Designing a minibinder against signal peptidase I

The target is signal peptidase I from Paenibacillaceae.

Target sequence: MKQKNDAPLFIFVEQIIHKKGWIEIPAHGSSMYPLIREGNICRFHQVQHKKIRKGDVILFHSSSGELIAHRLHTFVQQQDKELYLCKGDSNLGMDEPISFKQILGVLYSIRKTRKDILMTDLRIALWSKAMVTLPFLSRGVNRYLSRKKAQATRGTAI

Starting binder sequence: MRRRRRRRSRNEETFEVKKEMLKEALANKGSKSDLKLALSAYASYLFDSGLSEEEKERRKKILAEFFSEENIKVLTRAVGVKV

Co-folded model of the target and the binder:
Amino acid sequence: MKQKNDAPLFIFVEQIIHKKGWIEIPAHGSSMYPLIREGNICRFHQVQHKKIRKGDVILFHSSSGELIAHRLHTFVQQQDKELYLCKGDSNLGMDEPISFKQILGVLYSIRKTRKDILMTDLRIALWSKAMVTLPFLSRGVNRYLSRKKAQATRGTAI
Amino acid sequence: MRRRRRRRSRNEETFEVKKEMLKEALANKGSKSDLKLALSAYASYLFDSGLSEEEKERRKKILAEFFSEENIKVLTRAVGVKV
Repeated sequence: MKQKNDAPLFIFVEQIIHKKGWIEIPAHGSSMYPLIREGNICRFHQVQHKKIRKGDVILFHSSSGELIAHRLHTFVQQQDKELYLCKGDSNLGMDEPISFKQILGVLYSIRKTRKDILMTDLRIALWSKAMVTLPFLSRGVNRYLSRKKAQATRGTAI
Repeated sequence: MRRRRRRRSRNEETFEVKKEMLKEALANKGSKSDLKLALSAYASYLFDSGLSEEEKERRKKILAEFFSEENIKVLTRAVGVKV
């Protein structure tokens, strides 16, 4: 980063979703592997009042202002506030809890190279439920990605 | 009139400068850096302290001028979502 430019760009996303009801944004990273991969175009829809369910992939901004999309695992009541606990599918630990005010949208579809994947597809819904209820799946995905990273490093060095 | 008058039109300068920055970045289909800078300027403008409901609506209307489908497509490429 050549300079500190920390204005919270999530506000722009919030305004677009408010105006249109949805936004399409490219994804970067691997924490939602294999469902979402680097460069996939994710379509997020406006969140309906209290219609968020466990297993949904939530678009939110972190306390530091980052725009993140991770899976909702559970709800926590704390001091009259409902908090949301999310985690990336390939991550081992939960994100910092977030409030409803930090939630901008919910994942509707993912554009792959030639095809859109809908979150309402039965196979995707089953995957979503499995990721929430079976923690060993995240551990397996995490280990697979770590092994691939190690293989790439070893191949370069040798 | 005081000399500070010429230097104290900062609210008007900020409003016009940020509007023109966003306008130019969108018109030129600028680099990701240029678009990010323009969006950052927009965010700063929207978050000015002391916003009234009337001022919020005015700023939303100004921004809405730039929310054509083409412009939204260009701008969202500068944002990205971390996964």

All structures and outcomes here come from computation, and none has been measured in the laboratory.

What happens when the binder takes the mutations L35I/L63I/F67L? L35 in its second helix and L63 in its third make no lasting target contact, while loop residue F67 rests on target F12, Q15, I16 and K19. The variant comes out level in the prediction, so the starting design remains the current lead. Binder L67 gives up target F12 just as I63 reaches it, so the changes may offset each other.

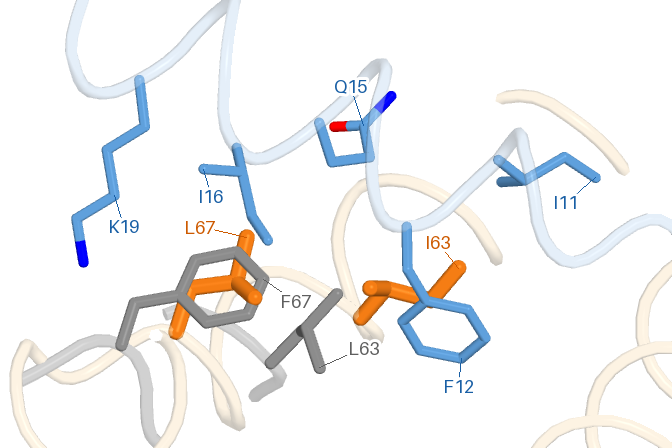
F67L and L63I near target F12, Q15, I16 and K19, with old side chains gray, new ones orange and target residues blue. Throughout, dashed lines are the polar contacts of just the one model drawn; a bond that most other predictions lack is treated as absent in the text.

How does T76A fare? In the binder's fourth helix, T76 lies against target I23 and hydrogen-bonds to the backbone of target E24. Alanine comes out ahead in the prediction and becomes the current lead. It only grazes target residues 23 to 26, and binder F67 loses its backbone hydrogen bond to target K19. The contacts do not explain the gain, though alanine generally suits a helix better than threonine.

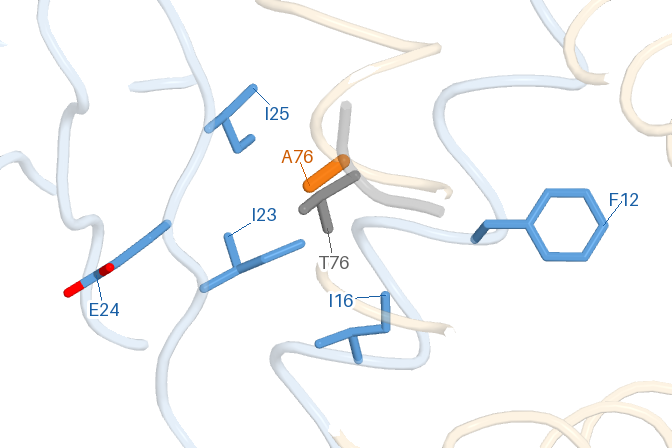
T76A beside target I23, E24 and I25.

What about S44R/F67L/V79I? S44 in the second helix brushes target P8, F67 covers target F12, Q15 and I16, and V79 in the fourth helix skims target V13 and L67. The prediction puts this variant ahead, and all three mutations are carried forward. R44 meets target A7, binder L67 restores the backbone bond to target K19, and I79 settles against target L9, F12 and V13. Fuller nonpolar packing on the target's helix probably helps, but this variant cannot divide the credit.

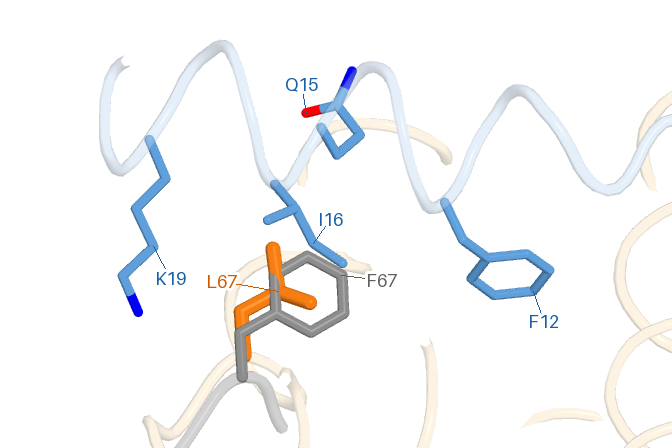
F67L with target F12, Q15, I16 and K19.

What does S40V/A43H/F47M do to the second helix? S40 only skims target A7 and L9, A43 sits on target P8, and F47 covers target P8 and I11. It comes out behind the current lead in the prediction. V40 reaches target A7 and H43 spreads over target P8, I11 and F12, but M47 holds no steady contact and I79 leaves target F12. Losing the aromatic ring may cost more than the new contacts return.

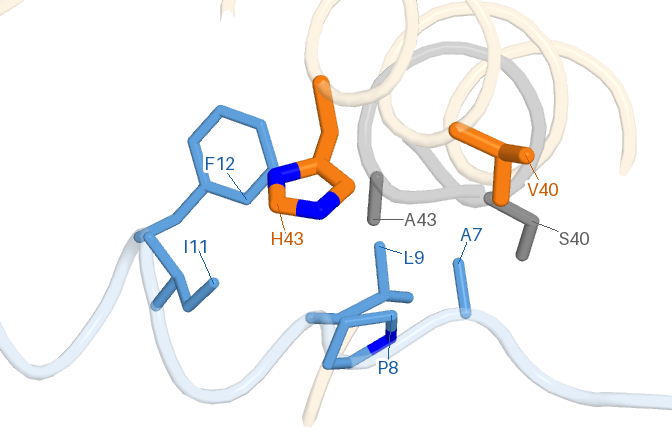
A43H and S40V near target A7, P8, L9, I11 and F12.

How does K60N/A76D/I79L compare? K60 in the third helix grazes target Q15, A76 now lies on target I23 and I25, and I79 contacts target L9, F12 and V13. This variant falls far behind in the prediction. N60 still grazes target Q15, but D76 makes only glancing contact, L79 loses target F12, and the salt bridge from binder E69 to target K20 disappears. A charge beside two isoleucines is one plausible cause.

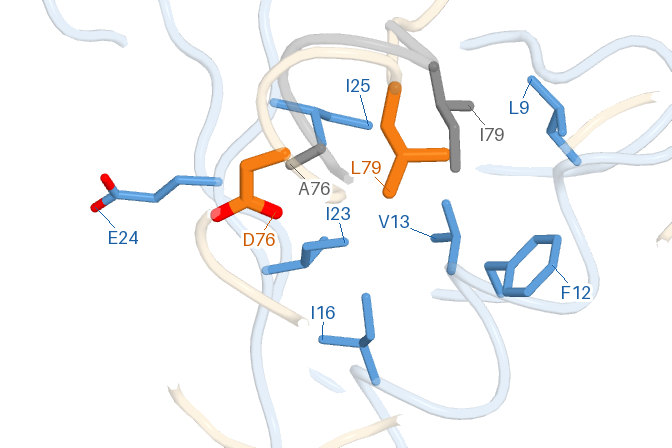
I79L and A76D among target L9, F12, V13, I23 and I25.

Where does R44H/L67K/A76G land? R44 touches target A7, binder L67 rests on target Q15, I16 and K19, and A76 meets target I23 and I25. It lands far behind in the prediction, with no reliable placement on the target. Lysine could be repelled by target K19 and glycine could loosen the fourth helix, but neither effect is isolated.

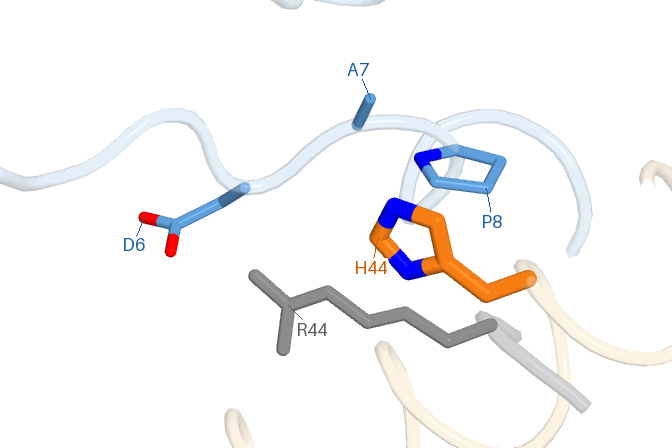
R44H near target D6, A7 and P8.

What follows from Y42S/F47L/I79K? In the second helix, Y42 leans on target F12 and F47 on target P8 and I11, while I79 meets target L9, F12 and V13. The prediction leaves the variant far behind and cannot settle how it docks. Removing two aromatic rings and adding a charge probably undermines the nonpolar contact with the target's helix.

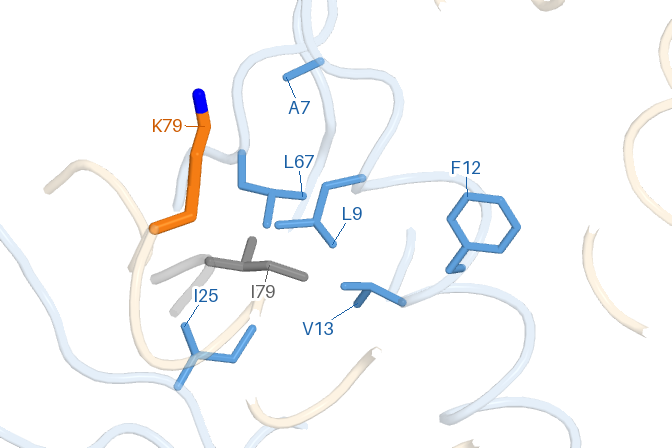
I79K among target L9, F12, V13, I25 and L67.

What is the effect of L22E alone? L22 reaches from the binder's first helix to target F12. Glutamate comes out behind in the prediction. It makes no lasting target contact, and packing on target A7, K19 and K20 is lost elsewhere. A carboxylate is likely a poor replacement for leucine against a phenyl ring.

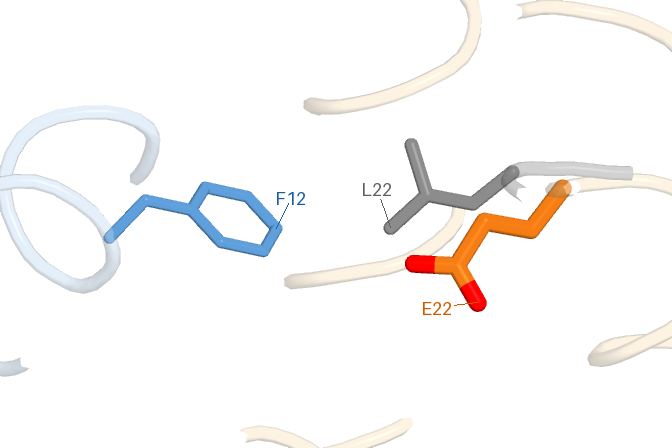
L22E beside target F12.

And R44M/L63V/E69D? R44 touches target A7, L63 now contacts target F12 and Q15, and E69 in the fourth helix pairs with target K20. In the prediction, the variant trails the current lead. M44 keeps its contact and D69 keeps the salt bridge, while the shorter V63 loses target Q15. That lost reach may matter, although the three mutations cannot be separated.

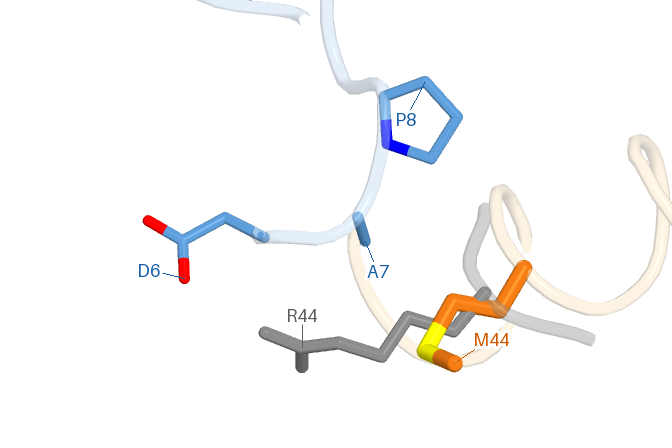
R44M near target D6, A7 and P8.

How does the binder respond to K61R/L63Q/I79R? K61 in the third helix has no regular target partner, L63 lies on target F12 and Q15, and I79 on target L9, F12 and V13. The variant comes out far behind in the prediction, its position on the target uncertain. The likeliest reason is that polar and charged groups replace two nonpolar side chains around target F12.

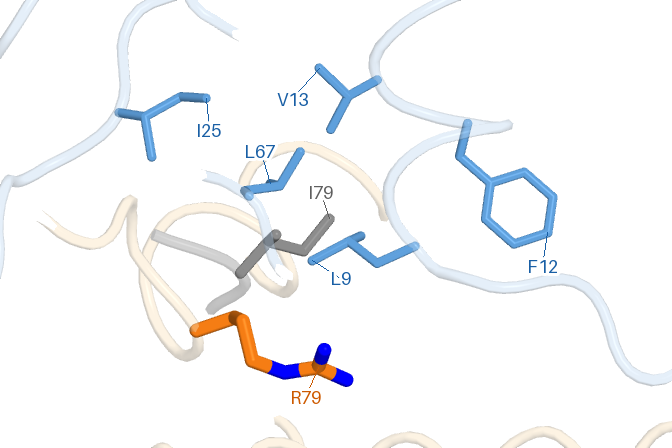
I79R among target L9, F12, V13, I25 and L67.

What comes of K60P/L63N/I79L? K60 brushes target Q15, L63 contacts target F12 and Q15, and I79 rests on target L9, F12 and V13. The prediction places it far behind. The binder shifts position, P60 and N63 make no steady contact, L79 retains only target L9, and binder L67 leaves target Q15 and I16. Proline may distort the third helix, while asparagine offers little nonpolar surface.

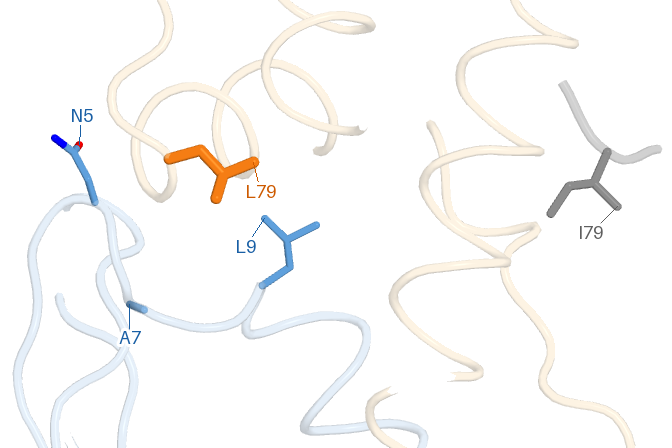
I79L near target N5, A7 and L9, with the old binder overlaid on the new pose.

What does L75D do on its own? L75, in the fourth helix, sits against target I16. Aspartate ends up far behind in the prediction, and no dependable complex emerges. Burying a charge against isoleucine is probably costly, since it sheds water without gaining a partner.

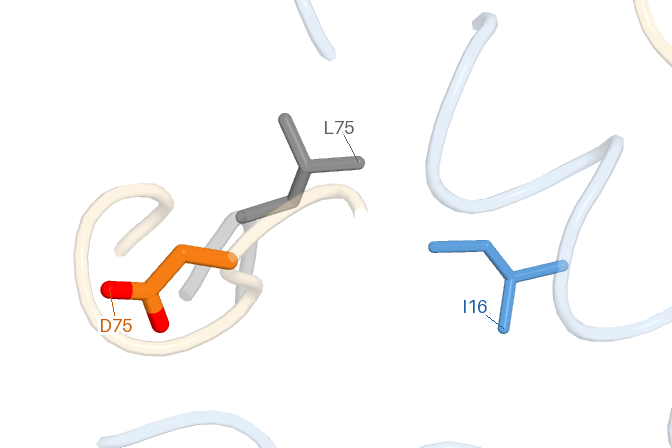
L75D beside target I16.

How does G80S perform? G80 begins the binder's tail and lightly touches target I25, P26, H28 and L67. Serine comes out behind in the prediction. It gains packing on target P26, but A76 loses target I25 and I79 moves from target F12 toward I25. This turn may need glycine's small size or backbone freedom.

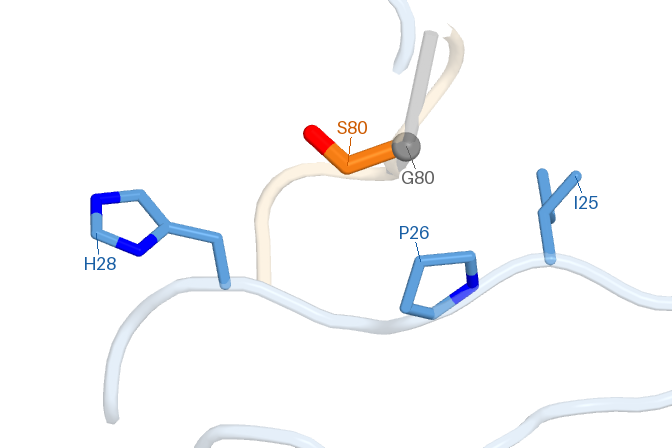
G80S beside target I25, P26 and H28.

What about L22Y/A43L/V81R? L22 touches target F12 and A43 target P8, while V81 in the tail nestles among target I25, A27, L59, L67, I68 and A69. The variant finishes far behind in the prediction, without a trustworthy docked arrangement. A long, charged arginine in that nonpolar pocket is the chief suspect, though the two other enlarged side chains could also crowd the interface.

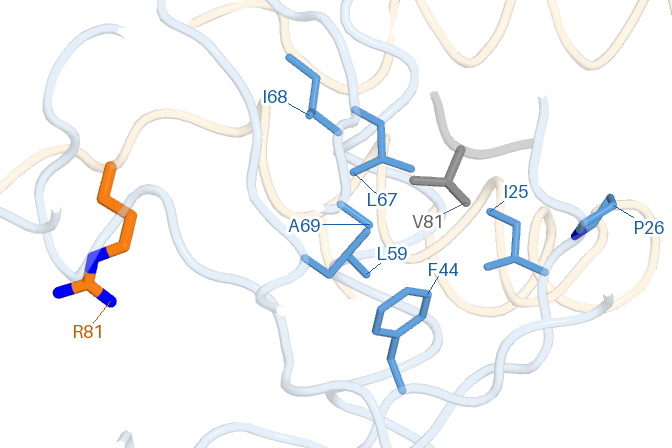
V81R among target I25, F44, L59, L67, I68 and A69, with the variant overlaid on the earlier design's pose.

What if I79V restores the original residue? Binder I79 spans target L9, F12 and V13. The prediction has valine behind. Of those partners it keeps only target L9, although K60 gains packing on target Q15. Isoleucine's extra carbon apparently fills useful space, suggesting that it contributed to the gain from S44R/F67L/V79I.

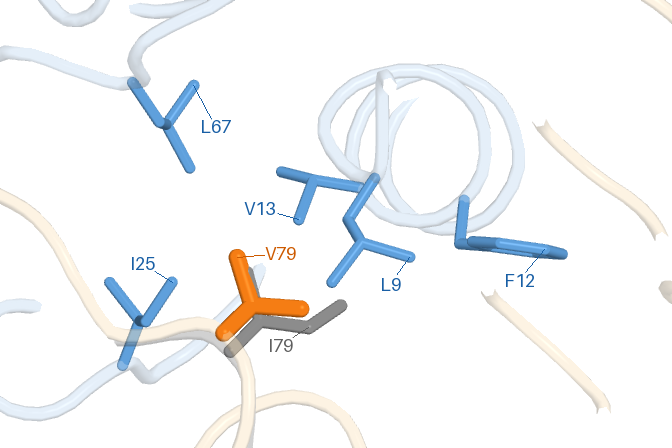
I79V among target L9, F12, V13, I25 and L67.

How does L75K fare? Here the binder leucine resting on target I16 gives way to a long, positively charged side chain. It comes out far behind in the prediction, with no convincing placement. Since aspartate does the same, this site seems to reject charge of either sign.

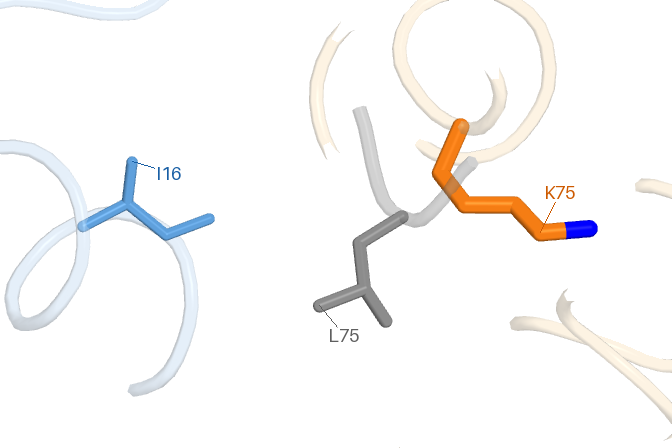
L75K beside target I16.

What happens with Y42L/E69P/L75M? Y42 contacts target F12, E69 forms the salt bridge to target K20, and L75 lies on target I16. The variant comes out far ahead in the prediction and becomes the current lead. L42 and M75 both meet target F12 as L63 and I79 leave it, and K60 gains packing and a backbone hydrogen bond with target Q15. P69 has no steady target contact, so the salt bridge is dispensable here. Methionine may fit the phenyl ring well, and proline may steady the start of the fourth helix, but no single mutation can be credited.

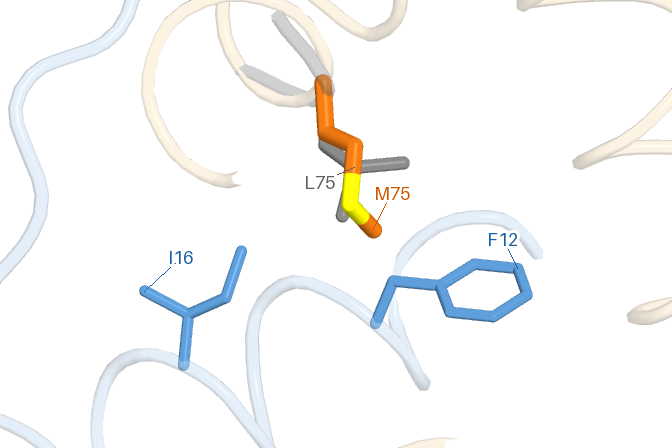
L75M with target F12 and I16.

Where does L39P/L67H/G80L leave the design? L39 in the second helix touches target F12, binder L67 lies along target Q15, I16 and K19, and G80 skims target I25, P26, H28 and L67. The prediction puts it far behind and finds no secure way to dock it. Proline could break the helix, histidine is more polar than leucine, and leucine could crowd the turn into the tail.

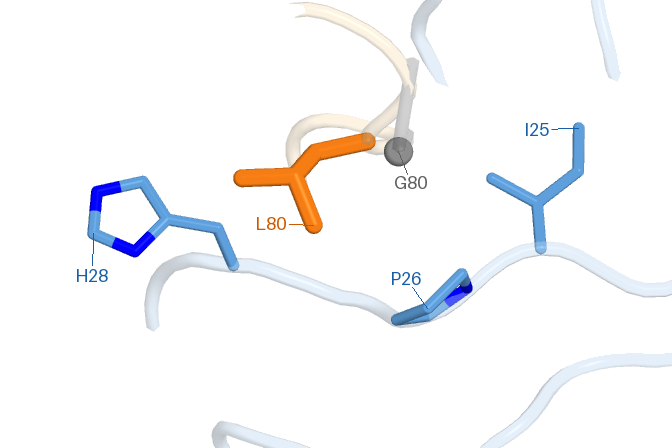
G80L beside target I25, P26 and H28.

The best design overall carries Y42L/S44R/F67L/E69P/L75M/T76A/V79I. It comes out far ahead of the start in the prediction, and its interface is modelled with confidence.

Final binder sequence: MRRRRRRRSRNEETFEVKKEMLKEALANKGSKSDLKLALSALARYLFDSGLSEEEKERRKKILAEFLSPENIKVMARAIGVKV

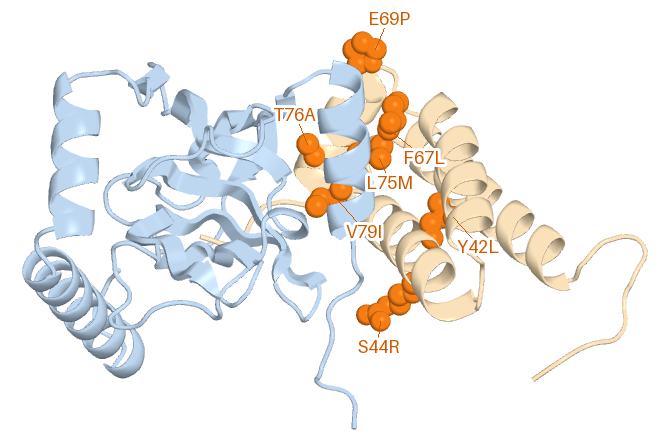
The whole final complex, with the target pale blue, the binder pale orange and side chains that differ from the start shown as orange spheres.

The predictions favor a binder that wraps the target's helix from L9 to K20 in nonpolar side chains. Binder L39, L42 and M75 surround target F12, A43, L46 and F47 cover the area around target P8 and I11, and binder L67 and I72 lie on target I16. They favor isoleucine over valine at binder position 79, against target L9 and V13, alanine over threonine at 76, beside target I23 and I25, and glycine at 80.

The binder's tail supplies the other anchor in the models. V81 fills a nonpolar pocket and V83 rests on target A27, M32 and I36, while the backbone of residues 81 to 83 hydrogen-bonds to target P26, H28, S30, S31, L67 and A69. Binder K82 adds a salt bridge to target E66, though positions 82 and 83 are never varied.

The predictions argue most directly against charge at binder positions 75 and 22 and against serine at 80. With less certainty, because the mutations come in groups, they also disfavor charge at 67, 76, 79 and 81, polar residues at 63, losing the ring at 47, and proline at 39 or 60.